# Antibody substitutions against a Pooideae helical protein

The starting design is an antibody Fv that sits across helices and adjoining loops of its target, a Pooideae protein with a bifunctional inhibitor/plant lipid transfer protein/seed storage helical domain.

Starting design: VH: QVELVQSGAEVKKPGESLKISCKGSGYTSPYSNVGWVRQAPGKGLEWMGEIDPYSSITEYSPSFQGQVTISADKSISTAYLQWSSLKASDTAMYYCARTNGILDLFDYWGQGTLVTVSS VL: DIALTQPASVSGSPGQSITISCTGTSSNVGDGNDVSWYQQHPGKAPKLMIYEDSERPSGVSNRFSGSKSGNTASLTISGLQAEDEADYYCSSTANNGRTVVFGGGTKLTVL

Target: MGSTTGASLLRALLFASLFAGFAAHLAAGEKDCYDERDSVIRMCKWTIKKGSPYVIPDMPCRLEVRKVDMPCICRVLTAADERIISPEKLVRCSREAGVALPVGSKCGTYTIVAPAPPSAHA

Modelled complex:
Amino acid sequence: MGSTTGASLLRALLFASLFAGFAAHLAAGEKDCYDERDSVIRMCKWTIKKGSPYVIPDMPCRLEVRKVDMPCICRVLTAADERIISPEKLVRCSREAGVALPVGSKCGTYTIVAPAPPSAHA
Amino acid sequence: QVELVQSGAEVKKPGESLKISCKGSGYTSPYSNVGWVRQAPGKGLEWMGEIDPYSSITEYSPSFQGQVTISADKSISTAYLQWSSLKASDTAMYYCARTNGILDLFDYWGQGTLVTVSS
Amino acid sequence: DIALTQPASVSGSPGQSITISCTGTSSNVGDGNDVSWYQQHPGKAPKLMIYEDSERPSGVSNRFSGSKSGNTASLTISGLQAEDEADYYCSSTANNGRTVVFGGGTKLTVL
Repeated sequence: MGSTTGASLLRALLFASLFAGFAAHLAAGEKDCYDERDSVIRMCKWTIKKGSPYVIPDMPCRLEVRKVDMPCICRVLTAADERIISPEKLVRCSREAGVALPVGSKCGTYTIVAPAPPSAHA
Repeated sequence: QVELVQSGAEVKKPGESLKISCKGSGYTSPYSNVGWVRQAPGKGLEWMGEIDPYSSITEYSPSFQGQVTISADKSISTAYLQWSSLKASDTAMYYCARTNGILDLFDYWGQGTLVTVSS
Repeated sequence: DIALTQPASVSGSPGQSITISCTGTSSNVGDGNDVSWYQQHPGKAPKLMIYEDSERPSGVSNRFSGSKSGNTASLTISGLQAEDEADYYCSSTANNGRTVVFGGGTKLTVL
């Protein structure tokens, strides 16, 4: 029956939109960026890890950030990832590598804010 | 449940080589580094270094750089601490500990391996 | 790598509160580096008691609390009990977060 096929497709589309987080990154046509996420975490660990001060990204980290899909990585960060890296540092790292992320959007649980202005005061 | 099981106690003579092991299980994170911590008899804890078993990238404490070798075999979830020539001053308890992929947190510890070096 | 400074020993009576200090520098304890605290009973492996300066792992009593001000971190144990008698170590990252340094350790005696 053709109507059953049409109803199944509609339910699949509605189901996908109800799971906006995980389903959105799968349905957006963007490749799964889990390998890219893991690579950025490894290559940039000193810059983005929790538990120590931010360190300016070195060249291997900067090159990796420039060749991956940073918005995708921000969407797929897990709670496990955020126990070991700081999304705030990741956003700062991306900005300093030359890949700005939109102010007001999310990176994991972090809402992206404008960078602090350069220190013009003492 | 995360578990770190270390190889048994060793009694060695100065100049002998030694490789001790730390086998882990129950990890879910691909970023789980293995650290090594020394405790000489009656003394405090000393961080020796750590390894990312996936990449084999290591970091050493300046006090232990060139004194030991840290390595891993990820196919059997095992990290190693190795001396090419033991000294009496290497007599200590050696712990492995898991960092949660990042250096400043040891949330799981092995039971320790006592190494005794005496003539 | 220079150990963080802790008192060699502290003592207290059951029910009292005690505080163990951990003093480093502005480049480790004092500069955005998280401090952790470990308890070690004789013959046992260390146990994580405090991380991220003041957070407790699941299963650690709320009698244990951590704080940090300037270059000094503190572990406070309230309502002392006999089982709290142990060695306590602080730790912090060093060398721009690449290495870890422990304090020299503090022996807590419960009298």

Binder residues are marked VH or VL, and unmarked residues are the target's. Numbering runs sequentially along each chain. Every structure and change in binding here is predicted, with nothing measured.

On the helices, VH Y31 hydrogen-bonds to D38 and lies against I41 and I84, while VH Y54 meets R42. VH E59, VH L103 and VL R98 gather around W46. Along the neighboring loop, VL D34 and VL G97 make backbone hydrogen bonds to G51 and K49, respectively.

## VL R98G

What does VL R98G do in CDR-L3? It ranks worse than the start. The arginine rests against W46, and glycine has no side chain to cover that ring. This may explain the loss, though the new design cannot be placed reliably.

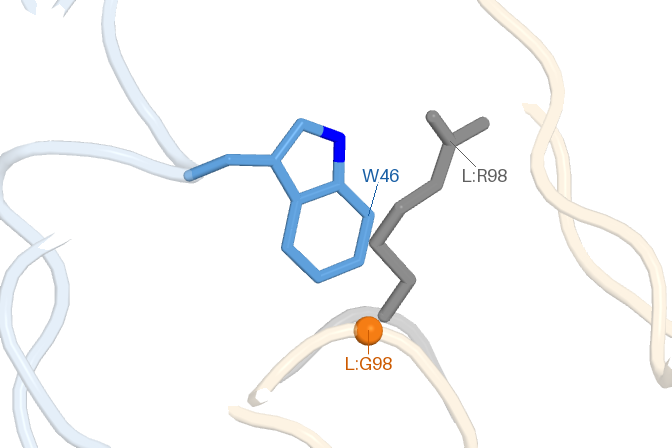
VL R98G beside W46, with the old side chain gray, the new residue orange and the target blue. Each close-up shows one of several predicted models, with close polar atoms joined by dashes; the discussion ignores those that don't recur across predictions.

## VL R98E

How does VL R98E fare? It is also predicted to be harmful. Glutamate is shorter and oppositely charged. Its pose is uncertain, but both results suggest that arginine's reach or charge suits the area around W46.

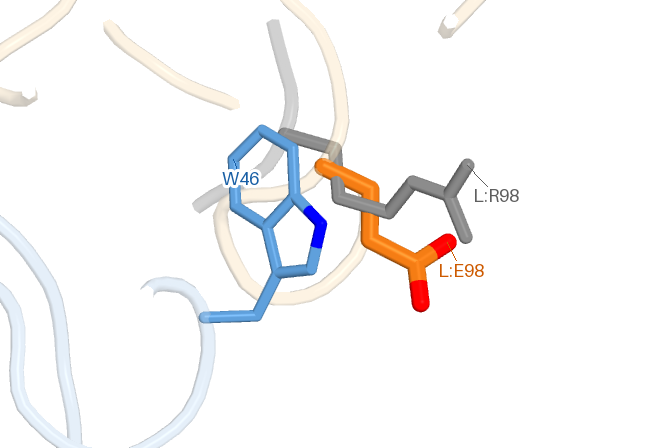
VL R98E next to the target's W46.

## VL N33T

What follows from VL N33T in CDR-L1? The ranking is about level, and the start remains the running best. Asparagine lies against S52 and P53, which threonine only grazes. A new backbone hydrogen bond between VL G32 and S52, and contact between VH I102 and K45, may compensate.

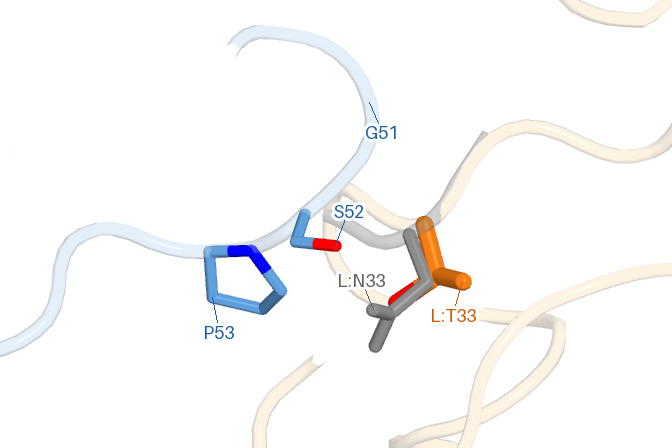
VL N33T with G51, S52 and P53.

## VH I102V / VL N33M / VL N96M

What happens when VH I102V joins VL N33M/N96M? The design is predicted to bind more weakly. Valine shortens a side chain that meets K49, I84 and I85, while methionines replace polar residues beside S52, P53 and V55. No dependable pose emerges, and no single substitution can be blamed.

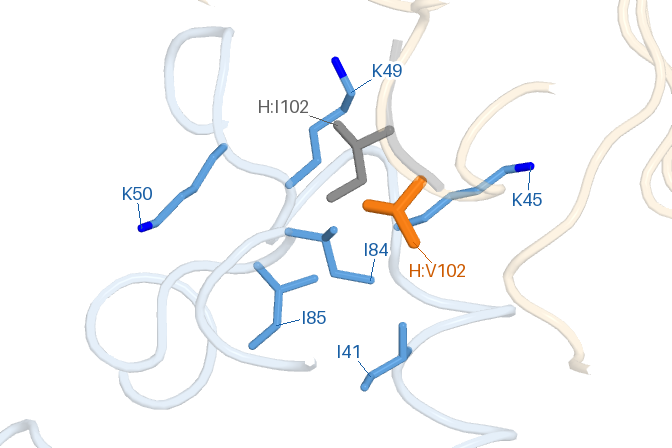
VH I102V among I41, K45, K49, K50, I84 and I85.

## VH E59K / VH D104Q / VL G32W

How do VH E59K/D104Q and VL G32W do together? They rank worse. They reverse a charge beside W46, remove one near K50 and add bulk by the G51–P53 loop. Any of these could matter, and the new arrangement is unclear.

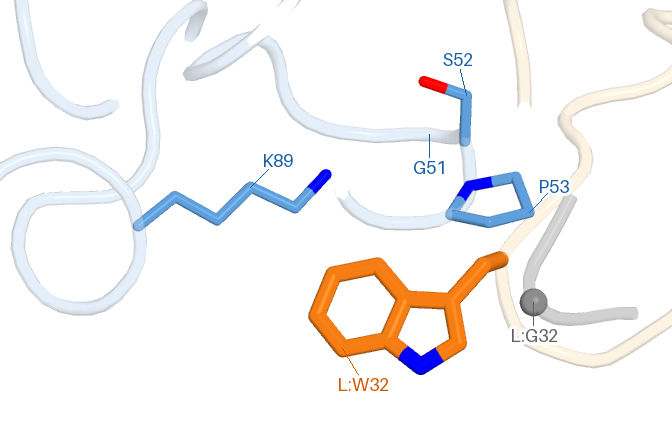
VL G32W with G51, S52, P53 and K89.

## VL G97Y

What is the effect of VL G97Y in CDR-L3? Predicted binding weakens. Glycine makes a backbone hydrogen bond to K49, and a large ring may not fit so close to the target, although there is no reliable structure to confirm this.

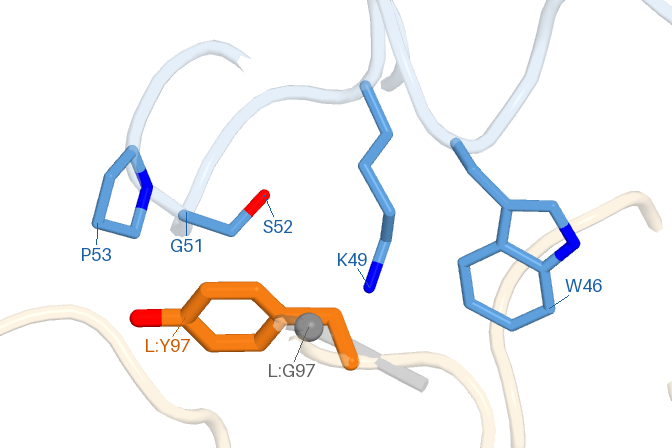
VL G97Y with W46, K49 and the G51–P53 loop.

## VH I102L

Does VH I102L in CDR-H3 make a difference? It is predicted to be harmless, but is not carried forward. Leucine keeps the contacts with K49 and I84 and loses I85, suggesting some freedom in the shape of this hydrophobic side chain.

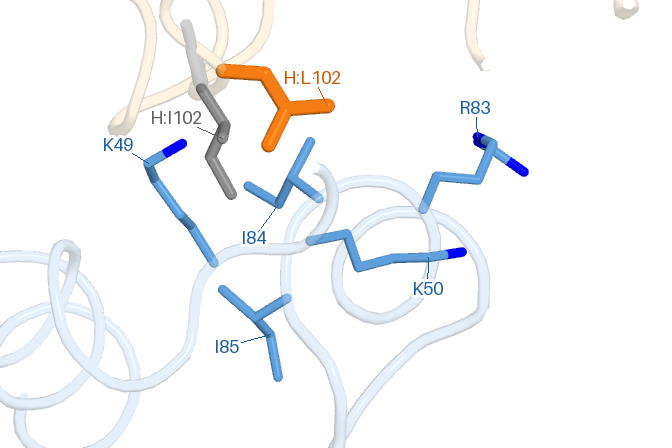
VH I102L near K49, K50, R83, I84 and I85.

## VH D104S

What about VH D104S in the same loop? This design ranks worse. Aspartate only brushes K50 and G51, and serine's placement is uncertain, so contacts do not explain the result. Attraction to nearby target lysines may be involved.

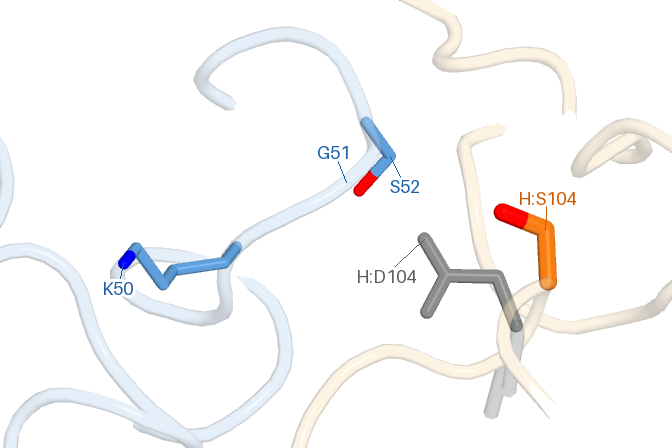
VH D104S alongside K50, G51 and S52.

## VH N100D / VL D31G / VL D34Y

Where does VH N100D with VL D31G/D34Y rank? About even with the start, which stays the running best. VL Y34 preserves the backbone hydrogen bond to G51 and adds contact with K50. VH D100 loses faint contacts with R83 and I84, while VL G31 remains at the edge of P53.

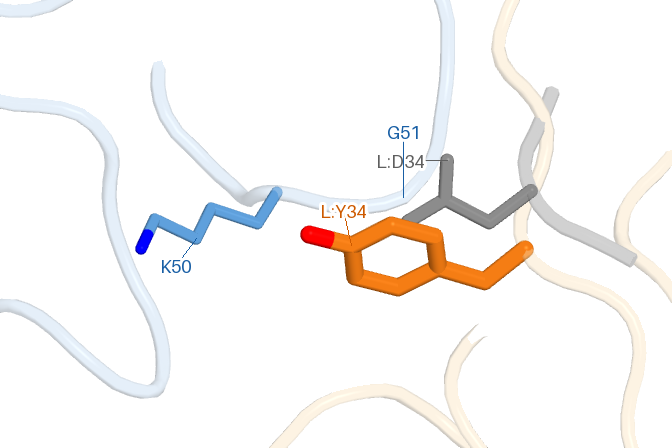
VL D34Y beside K50 and G51.

## VL G97A

What comes of VL G97A? It ranks far better and becomes the running best. The backbone hydrogen bond to K49 disappears, and alanine makes no consistent contact of its own. The gains lie elsewhere: VH Y31 meets R42, VH E50 forms a salt bridge with K45, and VH I57 reaches M43. Alanine restricts the backbone more than glycine does, so in this design it may favor a different seating of the Fv without tyrosine's bulk.

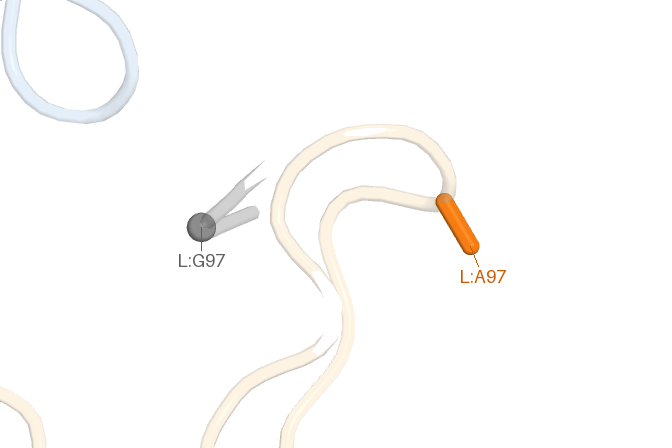
VL G97A, with the old binder laid onto the new pose and no target residue near enough to draw.

## VL N33Y

How does VL N33Y affect this design? It is predicted to be harmful and is dropped. Tyrosine covers S52 as well as the P53 that asparagine meets, VH D104 pairs with K49, and VL N96 reaches V55. However, the newly gained contacts with R42, K45 and M43 all vanish. Losses on the helix seem to outweigh gains on the loop.

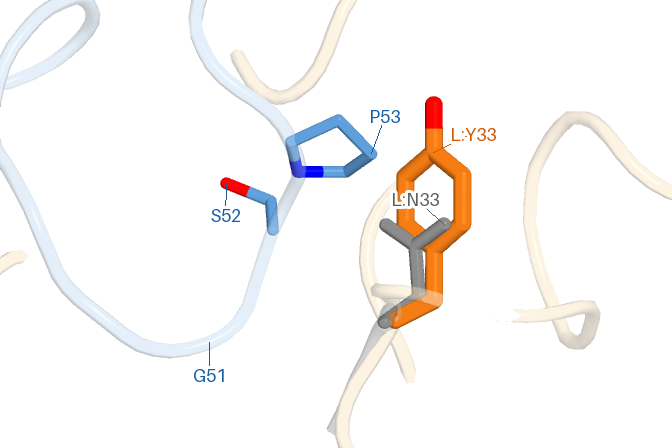
VL N33Y next to G51, S52 and P53.

## VH N33W

What does VH N33W do in CDR-H1? The design is predicted to bind more tightly and takes over as the running best. Asparagine hardly reaches K45, whereas tryptophan lies against it. A broad ring suits the hydrocarbon stem of a lysine, which probably makes up for a lost backbone hydrogen bond from VH P30 to R42.

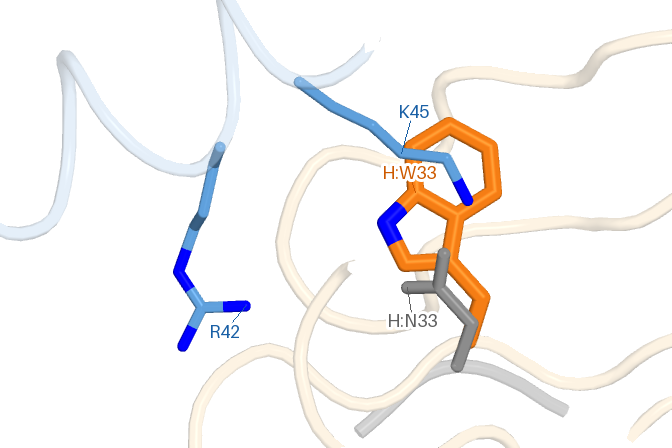
VH N33W with R42 and K45.

## VH N100R / VH L105Y / VL N33Y

How does VH N100R/L105Y fare with VL N33Y? The combination ranks better, and all three substitutions enter the running best. VH R100 only skims I84, as asparagine does, and neither residue at VH 105 holds a contact. VL Y33 again covers S52 and P53.

Elsewhere, VH W33 extends to W46, VL A97 makes a backbone hydrogen bond to K49, and VH D104 trades a salt bridge with K45 for contact with K49. VL N95 lets go of W46. Since VL N33Y ranks worse on its own in the earlier design, its effect may depend on VH W33 or the CDR-H3 substitutions, but the credit cannot be divided.

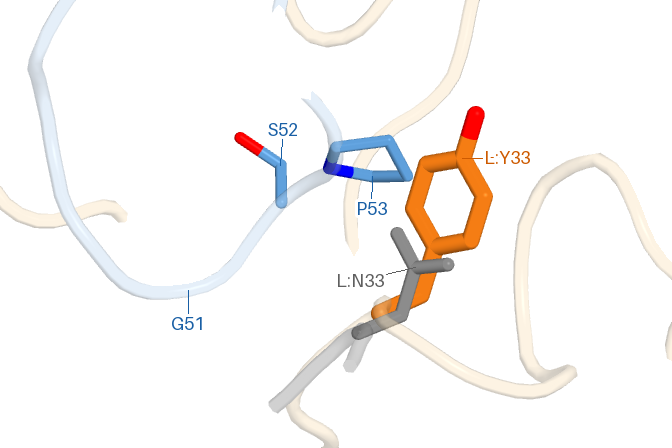
VL N33Y in the combined design, with G51, S52 and P53.

## VL A97G

What happens when VL A97G restores the glycine? The ranking is essentially unchanged, and alanine stays. Both residues make the backbone hydrogen bond to K49. The later substitutions may now hold the Fv in place without help from alanine.

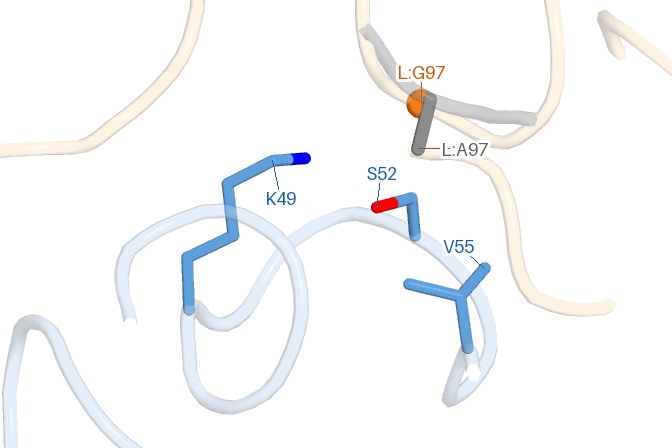
VL A97G near K49, S52 and V55.

## VH E59V / VH R100G / VL G32A

Where does VH E59V/R100G with VL G32A land? It ranks far worse than the running best. VH V59 still meets W46, VH G100 still grazes I84, and VL A32 keeps the backbone hydrogen bond to S52 while adding contact with P53. VH D104 no longer rests against K49, but these small shifts hardly explain so large a drop. Altered charge or loop flexibility may contribute.

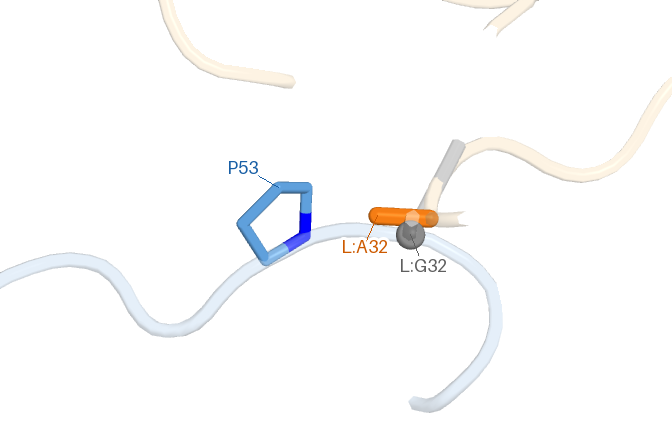
VL G32A beside P53.

## VH W33N / VL Y33N / VL A97G

What results from VH W33N with VL Y33N/A97G? This return to starting residues is predicted to bind far more weakly, so the running best stands. The ring contacts with K45, W46, S52 and P53 fade or vanish, as does the hydrogen bond from VL 97 to K49. VH E50 loses its salt bridge with K45 and VH D104 stops resting against K49, although VH P30 regains its bond to R42. Because VL A97G alone is predicted to be harmless, the loss probably involves one or both aromatic residues, perhaps compounded by the glycine.

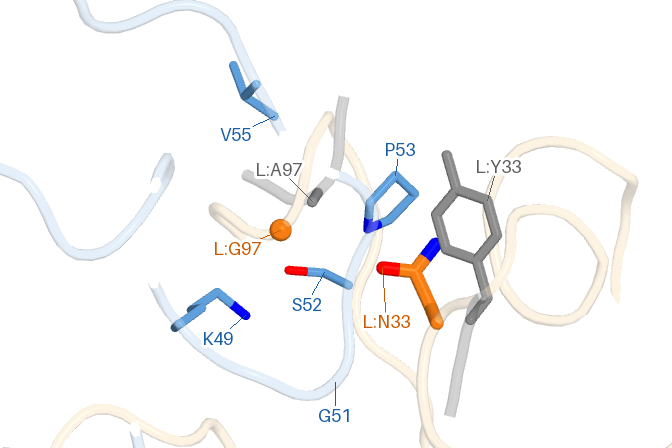
VL Y33N/A97G with K49, G51, S52, P53 and V55.

## The design and its target

The overall best carries VH N33W/N100R/L105Y and VL N33Y/G97A. It ranks far better than the start, and its interface is predicted with confidence.

Final design: VH: QVELVQSGAEVKKPGESLKISCKGSGYTSPYSWVGWVRQAPGKGLEWMGEIDPYSSITEYSPSFQGQVTISADKSISTAYLQWSSLKASDTAMYYCARTRGILDYFDYWGQGTLVTVSS VL: DIALTQPASVSGSPGQSITISCTGTSSNVGDGYDVSWYQQHPGKAPKLMIYEDSERPSGVSNRFSGSKSGNTASLTISGLQAEDEADYYCSSTANNARTVVFGGGTKLTVL

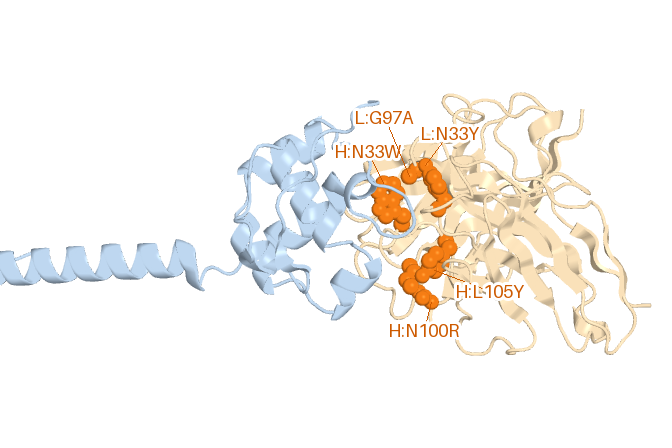
The whole final complex, with the target pale blue, the binder pale orange and side chains that differ from the start as orange spheres.

The predictions favor aromatic side chains along the D38–W46 helix: VH Y31 at D38, I41 and R42, VH Y54 at R42, and VH W33 over K45 and W46. Acidic residues complement the target's positive charges, with VH D52 pairing with R42, VH E50 with K45 and VH D104 with K49. Hydrophobic VH I102 and VH L103 cover I84, and leucine serves about as well at VH 102. VH E59 and VL R98 flank W46, and the arginine also pairs with D58.

On the K49–P53 loop, the favored design uses backbone hydrogen bonds from VL G32, VL D34 and a small residue at VL 97. Tyrosine at VL 33 is favored only in combination. The predictions argue against tyrosine at VL 97, glycine or glutamate at VL 98, serine at VH 104, and gaining loop contacts at the expense of the helix.